User: The target is a PE family protein: MTVIEVDPDGLSRSGRALEGAATRFGQAISAFQAELAAFGRPWGSDDIGSLIGAAHDEVSAFAFECFDSALQEIAAAGTDLTDMATRYAEIEAAIKQGFDGLHQALGD
The starting nanobody is: QLQLVESGGGLVQAGGSMRLSCAASGFRIFANIGWHRQAPGKQRELVAKIGALTTYYDDSVKGRFTISRDNTKNTVYLQMNSLKVEDTAVYYCAATQRRGGRSVDYWGQGTQVTVSS

Structure prediction before any mutation:
Amino acid sequence: MTVIEVDPDGLSRSGRALEGAATRFGQAISAFQAELAAFGRPWGSDDIGSLIGAAHDEVSAFAFECFDSALQEIAAAGTDLTDMATRYAEIEAAIKQGFDGLHQALGD
Amino acid sequence: QLQLVESGGGLVQAGGSMRLSCAASGFRIFANIGWHRQAPGKQRELVAKIGALTTYYDDSVKGRFTISRDNTKNTVYLQMNSLKVEDTAVYYCAATQRRGGRSVDYWGQGTQVTVSS
Repeated sequence: MTVIEVDPDGLSRSGRALEGAATRFGQAISAFQAELAAFGRPWGSDDIGSLIGAAHDEVSAFAFECFDSALQEIAAAGTDLTDMATRYAEIEAAIKQGFDGLHQALGD
Repeated sequence: QLQLVESGGGLVQAGGSMRLSCAASGFRIFANIGWHRQAPGKQRELVAKIGALTTYYDDSVKGRFTISRDNTKNTVYLQMNSLKVEDTAVYYCAATQRRGGRSVDYWGQGTQVTVSS
């Protein structure tokens, strides 16, 4: 049997850290996207250049959709950890209130 | 507390321009935020959406509408140019966030846009 030990403050810190990591990753990828846009279309507009451009546009759109999805999942994981920490803190408070109520009833 | 508040709607002549704002309090800067519209007697439809790295536009507004985000103000904008009478609708700001493995949708109250001929 495995004993589950929970540190609500540690969960909250981990959740905020994960959200921060997602933010920094998103900012880095956004900067990269801007750099790609600033290069323009170096392959030209002739028949071969147009084929390269179409392939580039398709691959780039797919890649940034994947990055967007990954960012959303990382951020959601961070929020879920913070929600868990809040829920554990609520349960601990409810148990304490029930225990304090029992102690009050018995002490008289 | 998560809240979406639209502003900027009103009356405009066809061919004119208008900018809608959506103040997105409490949402992360990567939240998927979009504009939907509902014309009288029609179903609500997605007009434009902005994610962290991507944008989407309905074909009926491509080239005329631009969605953008100012993360320092937690605000998403919809710039509407070359407006047509057909763009008359109530415009709603909406956001989707994943929580507990589910997608949760949030909606504003809407702002009226009326395009007169």
Where do they meet?

Advisor: On a helical, acidic surface. Every structure and binding effect here is computed, not measured. Numbering is sequential along each chain, with no antibody scheme.

In the binder's CDR1, R28 reaches target A75 and T79, while F30 lies against target A22, T23 and G26. In CDR2, A52, L53 and T54 gather around target D68. In CDR3, R98, R99 and G100 meet target E73, D83 and D80, respectively. Each variant is built on the incumbent, the best design so far, and compared with it.

User: Is binding preserved, improved or reduced by L53H?

Advisor: Greatly improved, by prediction. Histidine gives up leucine's contacts with target F67 and L71 but keeps the backbone hydrogen bonds to Q33 and D68. It adds hydrogen bonds to target S30, D68 and the G26 backbone, so a polar ring probably satisfies groups that leucine cannot. This variant becomes the incumbent.

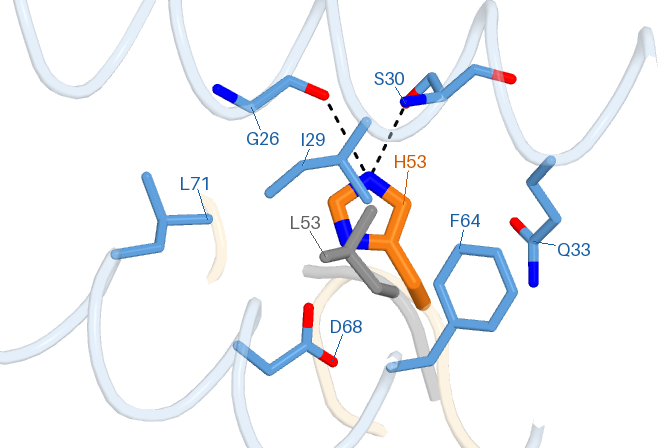
L53H, with the old side chain gray, the new one orange, and target residues including S30 and D68 blue. These views use one predicted model apiece and draw its polar contacts as dashes; the text counts only contacts that most of the models share.

User: Is F30Y a favourable swap?

Advisor: It is predicted to be neutral. The ring still rests against target G26 and L71, and a new hydrogen bond to the target's Q27 backbone brings no clear gain. The binder keeps F30.

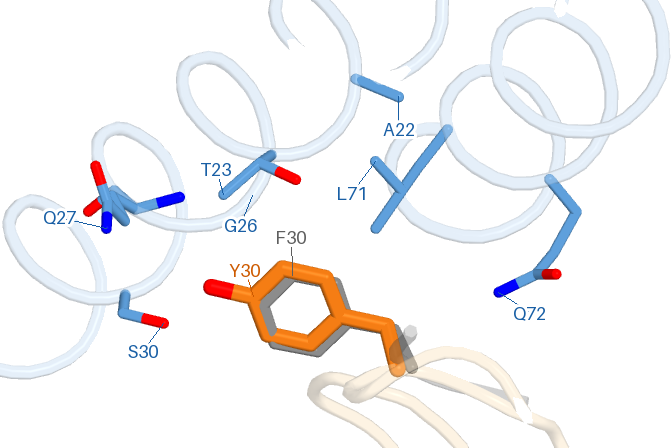
F30Y with target G26, Q27 and L71.

User: How would you categorise I29L, H53R and R98D together?

Advisor: As strongly affinity-reducing in the model. The variant has no reliable placement, so its contacts are unknown. Binder I29 has no steady contact to lose, but replacing H53 may break its hydrogen bonds, and D98 may repel target E73, the arginine's partner. No single swap can be blamed, and all are dropped.

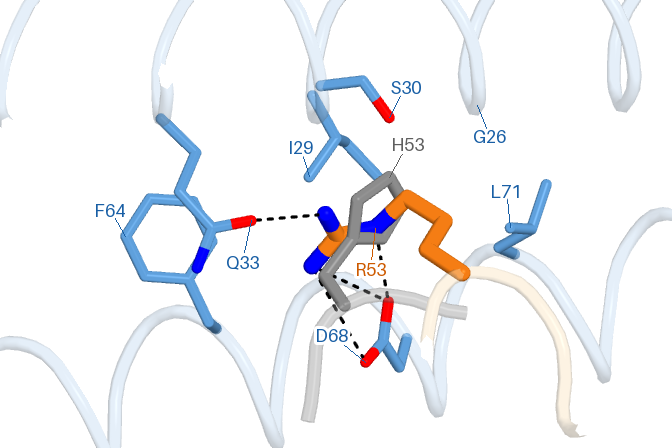
H53R with target S30, Q33 and D68.

User: In which direction do H53Y, T54I and G101A push binding?

Advisor: Sharply downward, as computed, again without a trustworthy pose. Tyrosine may fit histidine's site poorly, and isoleucine lacks the hydroxyl that T54 offers target D68. Binder G101 only grazes target D80 to begin with. The effects cannot be separated, and the incumbent stays.

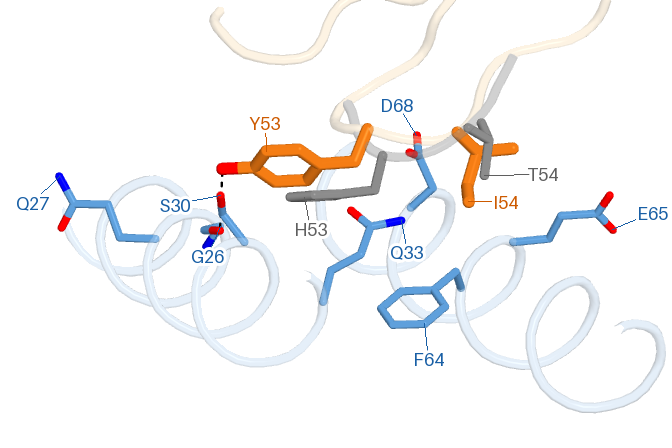
H53Y and T54I with target S30, E65 and D68.

User: Would G100Y be preferred over the incumbent?

Advisor: Yes, it is predicted to bind better. The backbone hydrogen bond to target D80 survives, and the new ring lies against target D80 and M84. It probably covers surface that glycine, having no side chain, leaves bare. Y100 is carried forward.

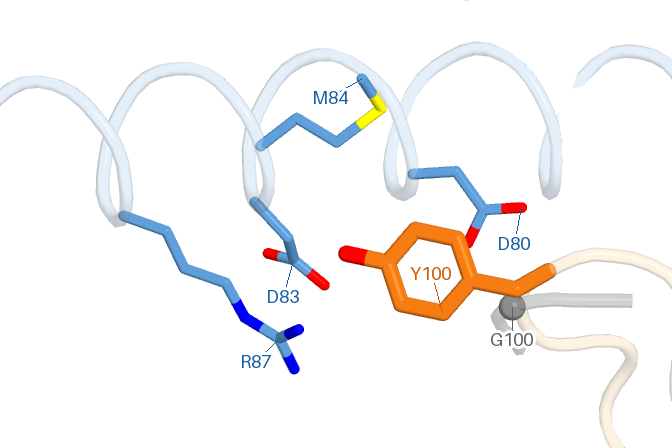
G100Y with target D80, D83 and M84.

User: Is R98K likely to reinforce the interaction?

Advisor: No, predicted binding stays as it is. Lysine keeps the positive charge and reproduces arginine's packing and salt bridge with target E73. R98 remains.

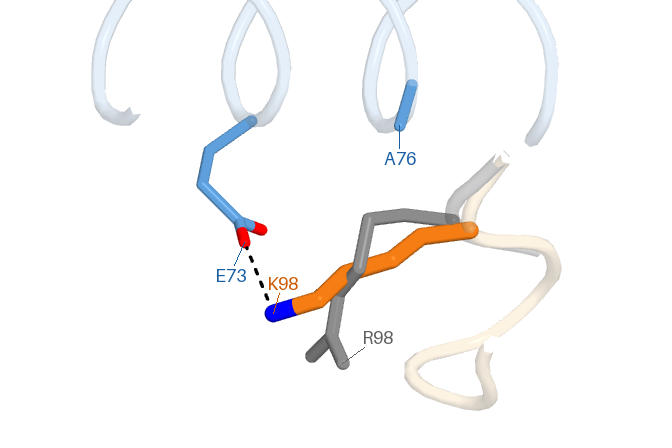
R98K with target E73 and A76.

User: Do T54Y, R98Y and R99K together preserve, improve or reduce binding?

Advisor: They preserve it in the model. Y54 trades hydrogen bonds to target D68 for packing, Y98 touches target Q72 and E73 without a salt bridge, and K99 loses the bridge to target D83. Aromatic contact may offset the polar losses. None is adopted.

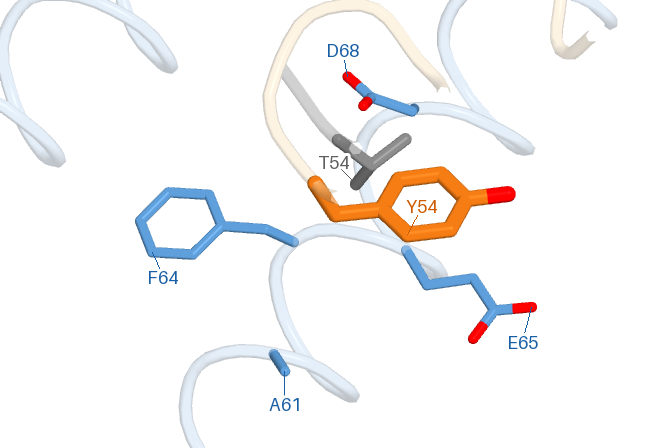
T54Y with target F64, E65 and D68.

User: Would you call R98L favourable?

Advisor: Neither favourable nor harmful, by prediction. Leucine still leans on target E73 but cannot pair with its charge, which suggests that the salt bridge adds little. The incumbent stands.

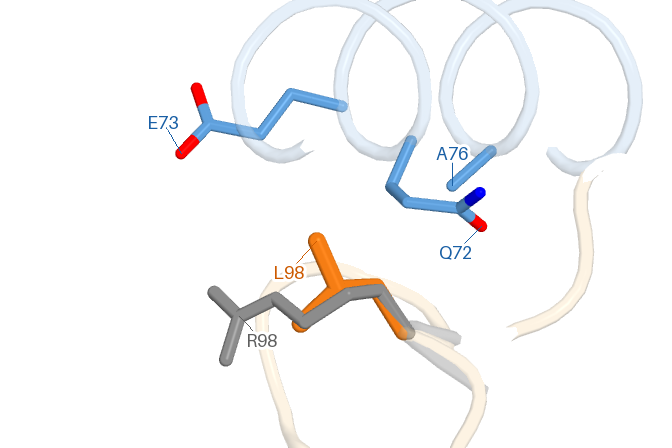
R98L with target Q72, E73 and A76.

User: Which category fits F30Y, A52T and Q97E together?

Advisor: Affinity-enhancing, as computed. Binder residue 30 shifts from target A22, T23 and G26 toward Q72 and A75, keeping L71. T52 retains the backbone hydrogen bond to target D68 and adds contact with L71, while E97 in CDR3 only brushes target Q72. Binder R28 also gains a salt bridge to target D80.

Closer packing around target L71 may help, but F30Y alone is neutral in its earlier setting, and neither other swap is isolated. All three enter the incumbent.

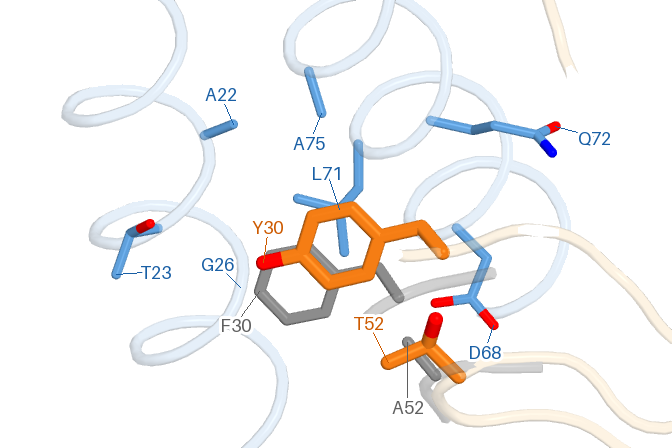
F30Y and A52T with target D68, L71, Q72 and A75.

User: Which way does R98K push binding in this new incumbent?

Advisor: Nowhere; the prediction stays put. Either side chain lies along target Q72 and E73 and pairs with the latter's charge, so they appear interchangeable. R98 is kept.

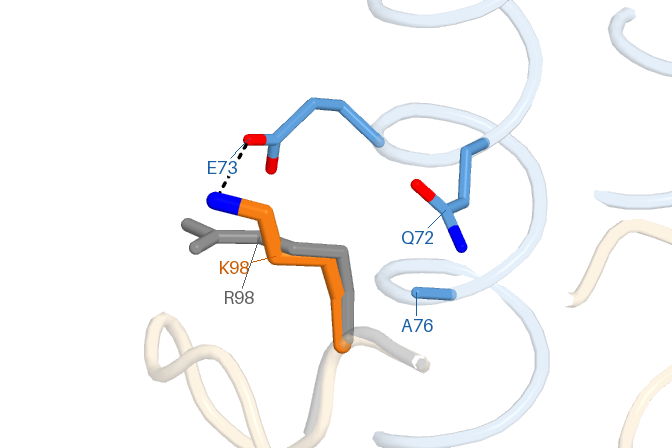
R98K with target Q72, E73 and A76.

User: Would a variant with G51S, E97R and Y100Q be preferred?

Advisor: No, the incumbent is predicted to bind better. S51 in CDR2 gains a hydrogen bond to target D68, and R97 a salt bridge to target D80. However, Q100 loses tyrosine's hold on target D80 and M84, and binder Y30 lets go of target Q72. The losses seem to outweigh the gains, though no swap is tested alone.

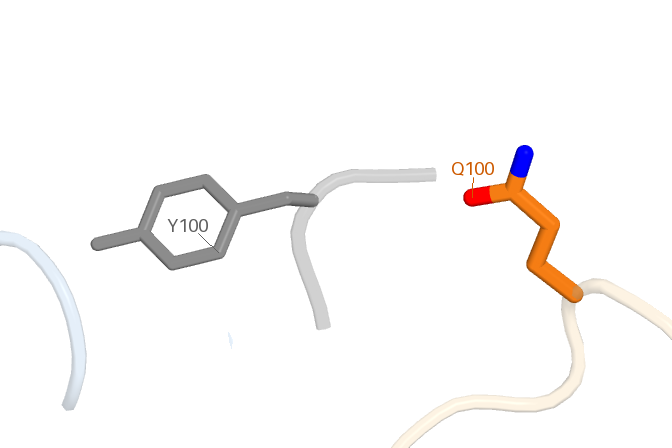
Y100Q, with the old binder overlaid on the new pose and no target residue near enough to draw.

User: Is the interaction likely to be reinforced by R28W?

Advisor: No, it is predicted to be badly undermined. Arginine touches target T79 and forms salt bridges with D80 and D83. Tryptophan instead settles among target E19, A22, L71, Q72 and A75, while binder Y30 and T96 lose contacts with target Q72. The bulky ring probably draws the binder into a poorer pose, and it is dropped.

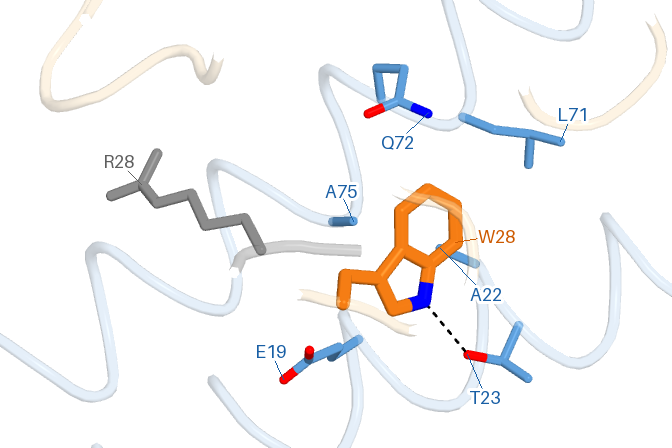
R28W with target E19, A22 and L71, the old binder overlaid on the new pose.

User: Is binding preserved, improved or reduced after H53F?

Advisor: Reduced, in the model. Phenylalanine reaches target F64, F67 and L71 and keeps the backbone hydrogen bonds, but loses histidine's side-chain bonds to target S30 and D68. As with leucine, hydrophobic contact seems a poor substitute for them. H53 stays.

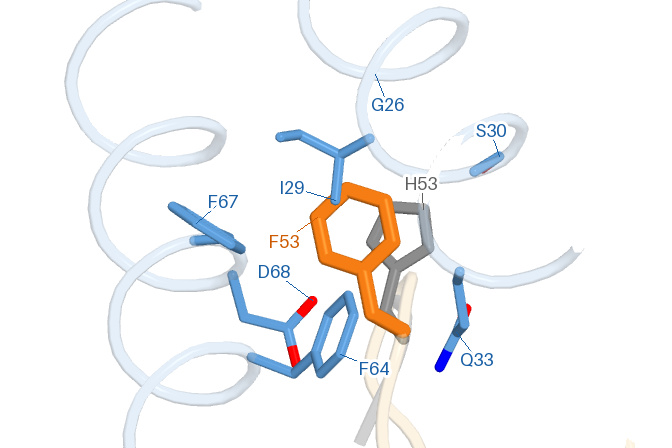
H53F with target S30, F64, F67 and D68.

User: Is combining T52A, H53F and Y100G favourable?

Advisor: No, the prediction is unfavourable. A52 hardly reaches target D68 or L71, F53 lacks histidine's polar side-chain bonds, and G100 gives up the packing against target D80 and M84. H53F is unfavourable by itself, so the cost of the two reversions is unclear. The incumbent holds.

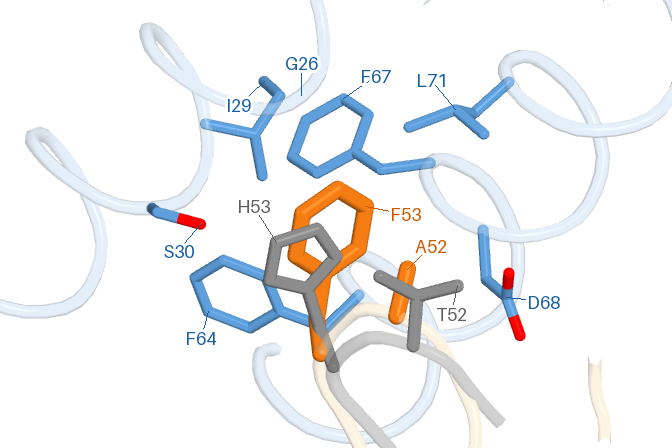
H53F and T52A with target S30, D68 and L71.

User: How would you categorise T96E?

Advisor: As affinity-neutral, by prediction. This CDR3 residue loses its backbone hydrogen bond to target Q72 and now only skims it, so that bond appears dispensable. T96 is retained.

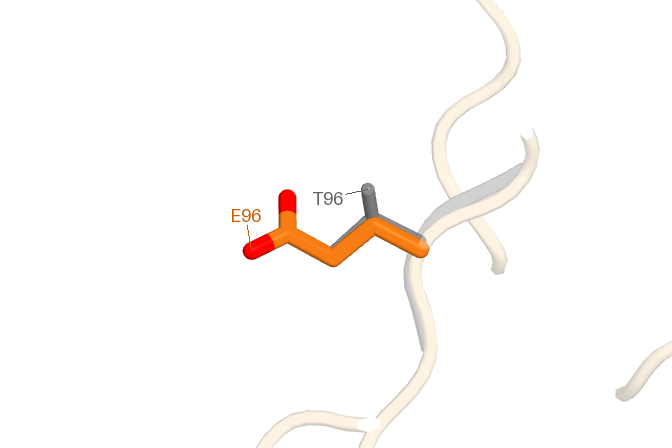
T96E, with no target residue near enough to draw.

User: In which direction does T54Y alone push binding?

Advisor: Neither way, as computed. Tyrosine gives up threonine's hydrogen bonds to target E65 and D68 but lies against both, and against F64. Binder K49 gains a salt bridge to target E65, which may help balance the trade. T54 stays.

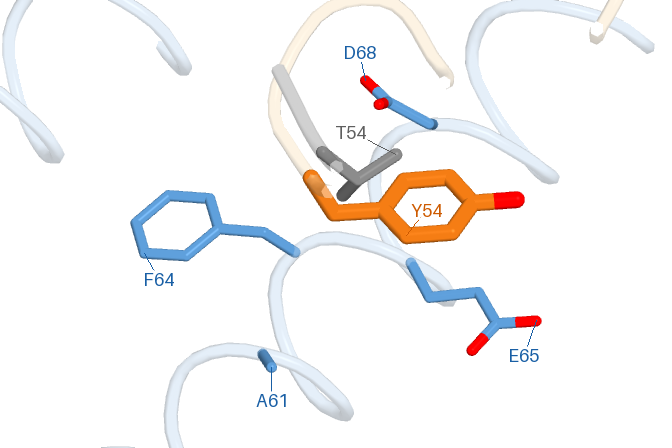
T54Y with target F64, E65 and D68.

User: Would A31N, T52H and E97L together be preferred over the incumbent?

Advisor: No, the incumbent is expected to bind far better. The swapped residues' own contacts do not explain it: N31 in CDR1 and L97 still only graze target Q72, and H52 keeps threonine's contacts with target D68 and L71. Elsewhere, binder R28 switches from target D80 to E19, and Y30 loses its backbone bond to target Q72, which suggests a disturbed CDR1.

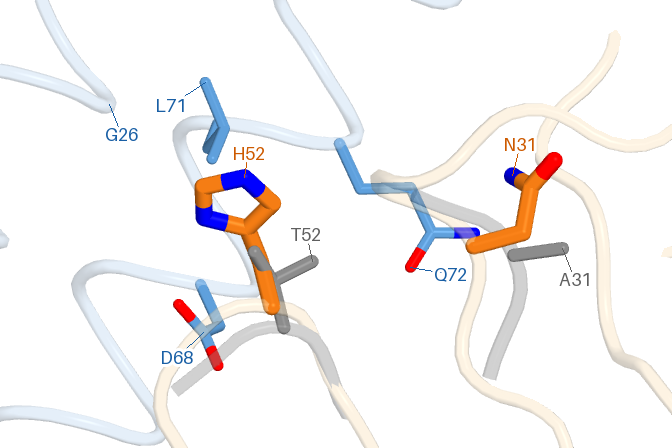
T52H and A31N with target D68, L71 and Q72.

User: Is R28S likely to reinforce the interaction?

Advisor: No, the model leaves binding about the same. Serine loses arginine's contacts with target T79, D80 and D83, while binder R99 takes over both salt bridges. R99 does that in the R28W variant too, so tryptophan's penalty probably comes from its bulk and placement more than from the missing charge. R28 remains.

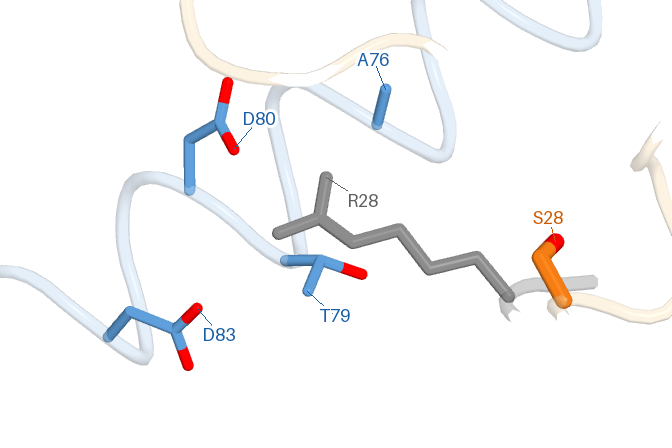
R28S with target T79, D80 and D83.

User: Does R98I preserve, improve or reduce binding?

Advisor: Predicted binding is preserved. Isoleucine keeps contact with target Q72 and E73, adds A76 and forfeits the salt bridge, again suggesting that charge is optional here. The incumbent is unchanged.

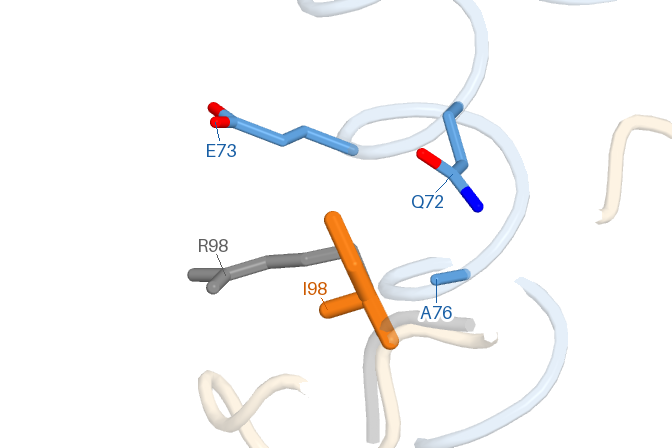
R98I with target Q72, E73 and A76.

User: Which design is best overall?

Advisor: The one carrying F30Y, A52T, L53H, Q97E and G100Y. It is predicted to bind far better than the start, with a confidently modelled interface.

Its sequence is: QLQLVESGGGLVQAGGSMRLSCAASGFRIYANIGWHRQAPGKQRELVAKIGTHTTYYDDSVKGRFTISRDNTKNTVYLQMNSLKVEDTAVYYCAATERRYGRSVDYWGQGTQVTVSS

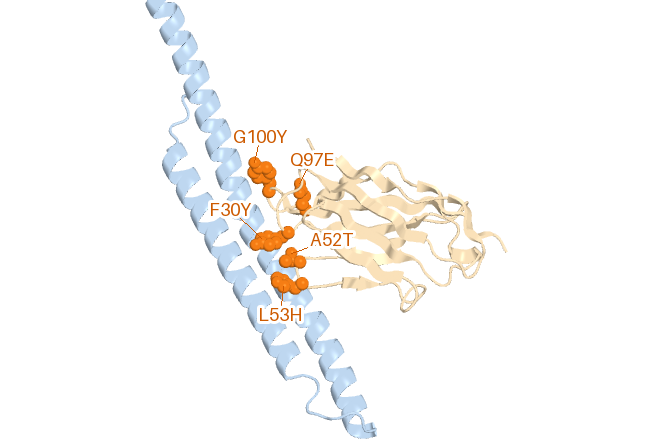
The final complex, with the target pale blue, the binder pale orange and side chains that differ from the start as orange spheres.

User: What does this target want from a binder?

Advisor: The predictions favour a CDR2 anchored on target D68, above all through histidine at binder position 53, which hydrogen-bonds to target S30 and D68. Leucine and phenylalanine do less well there. They also favour tyrosine at binder position 100, covering target D80 and M84. Binder Y30 and T52 pack around target L71, though their benefit is seen only jointly with E97.

Other binder positions are tolerant. Position 98 accepts basic or hydrophobic side chains, 54 takes threonine or tyrosine, 96 threonine or glutamate, and 28 arginine or serine. Acidic as the site is, individual salt bridges appear replaceable.

The predictions argue against tryptophan at binder position 28. They also disfavour combinations that put arginine or tyrosine at 53, put histidine at 52 or remove Y100, although those swaps share the blame with others.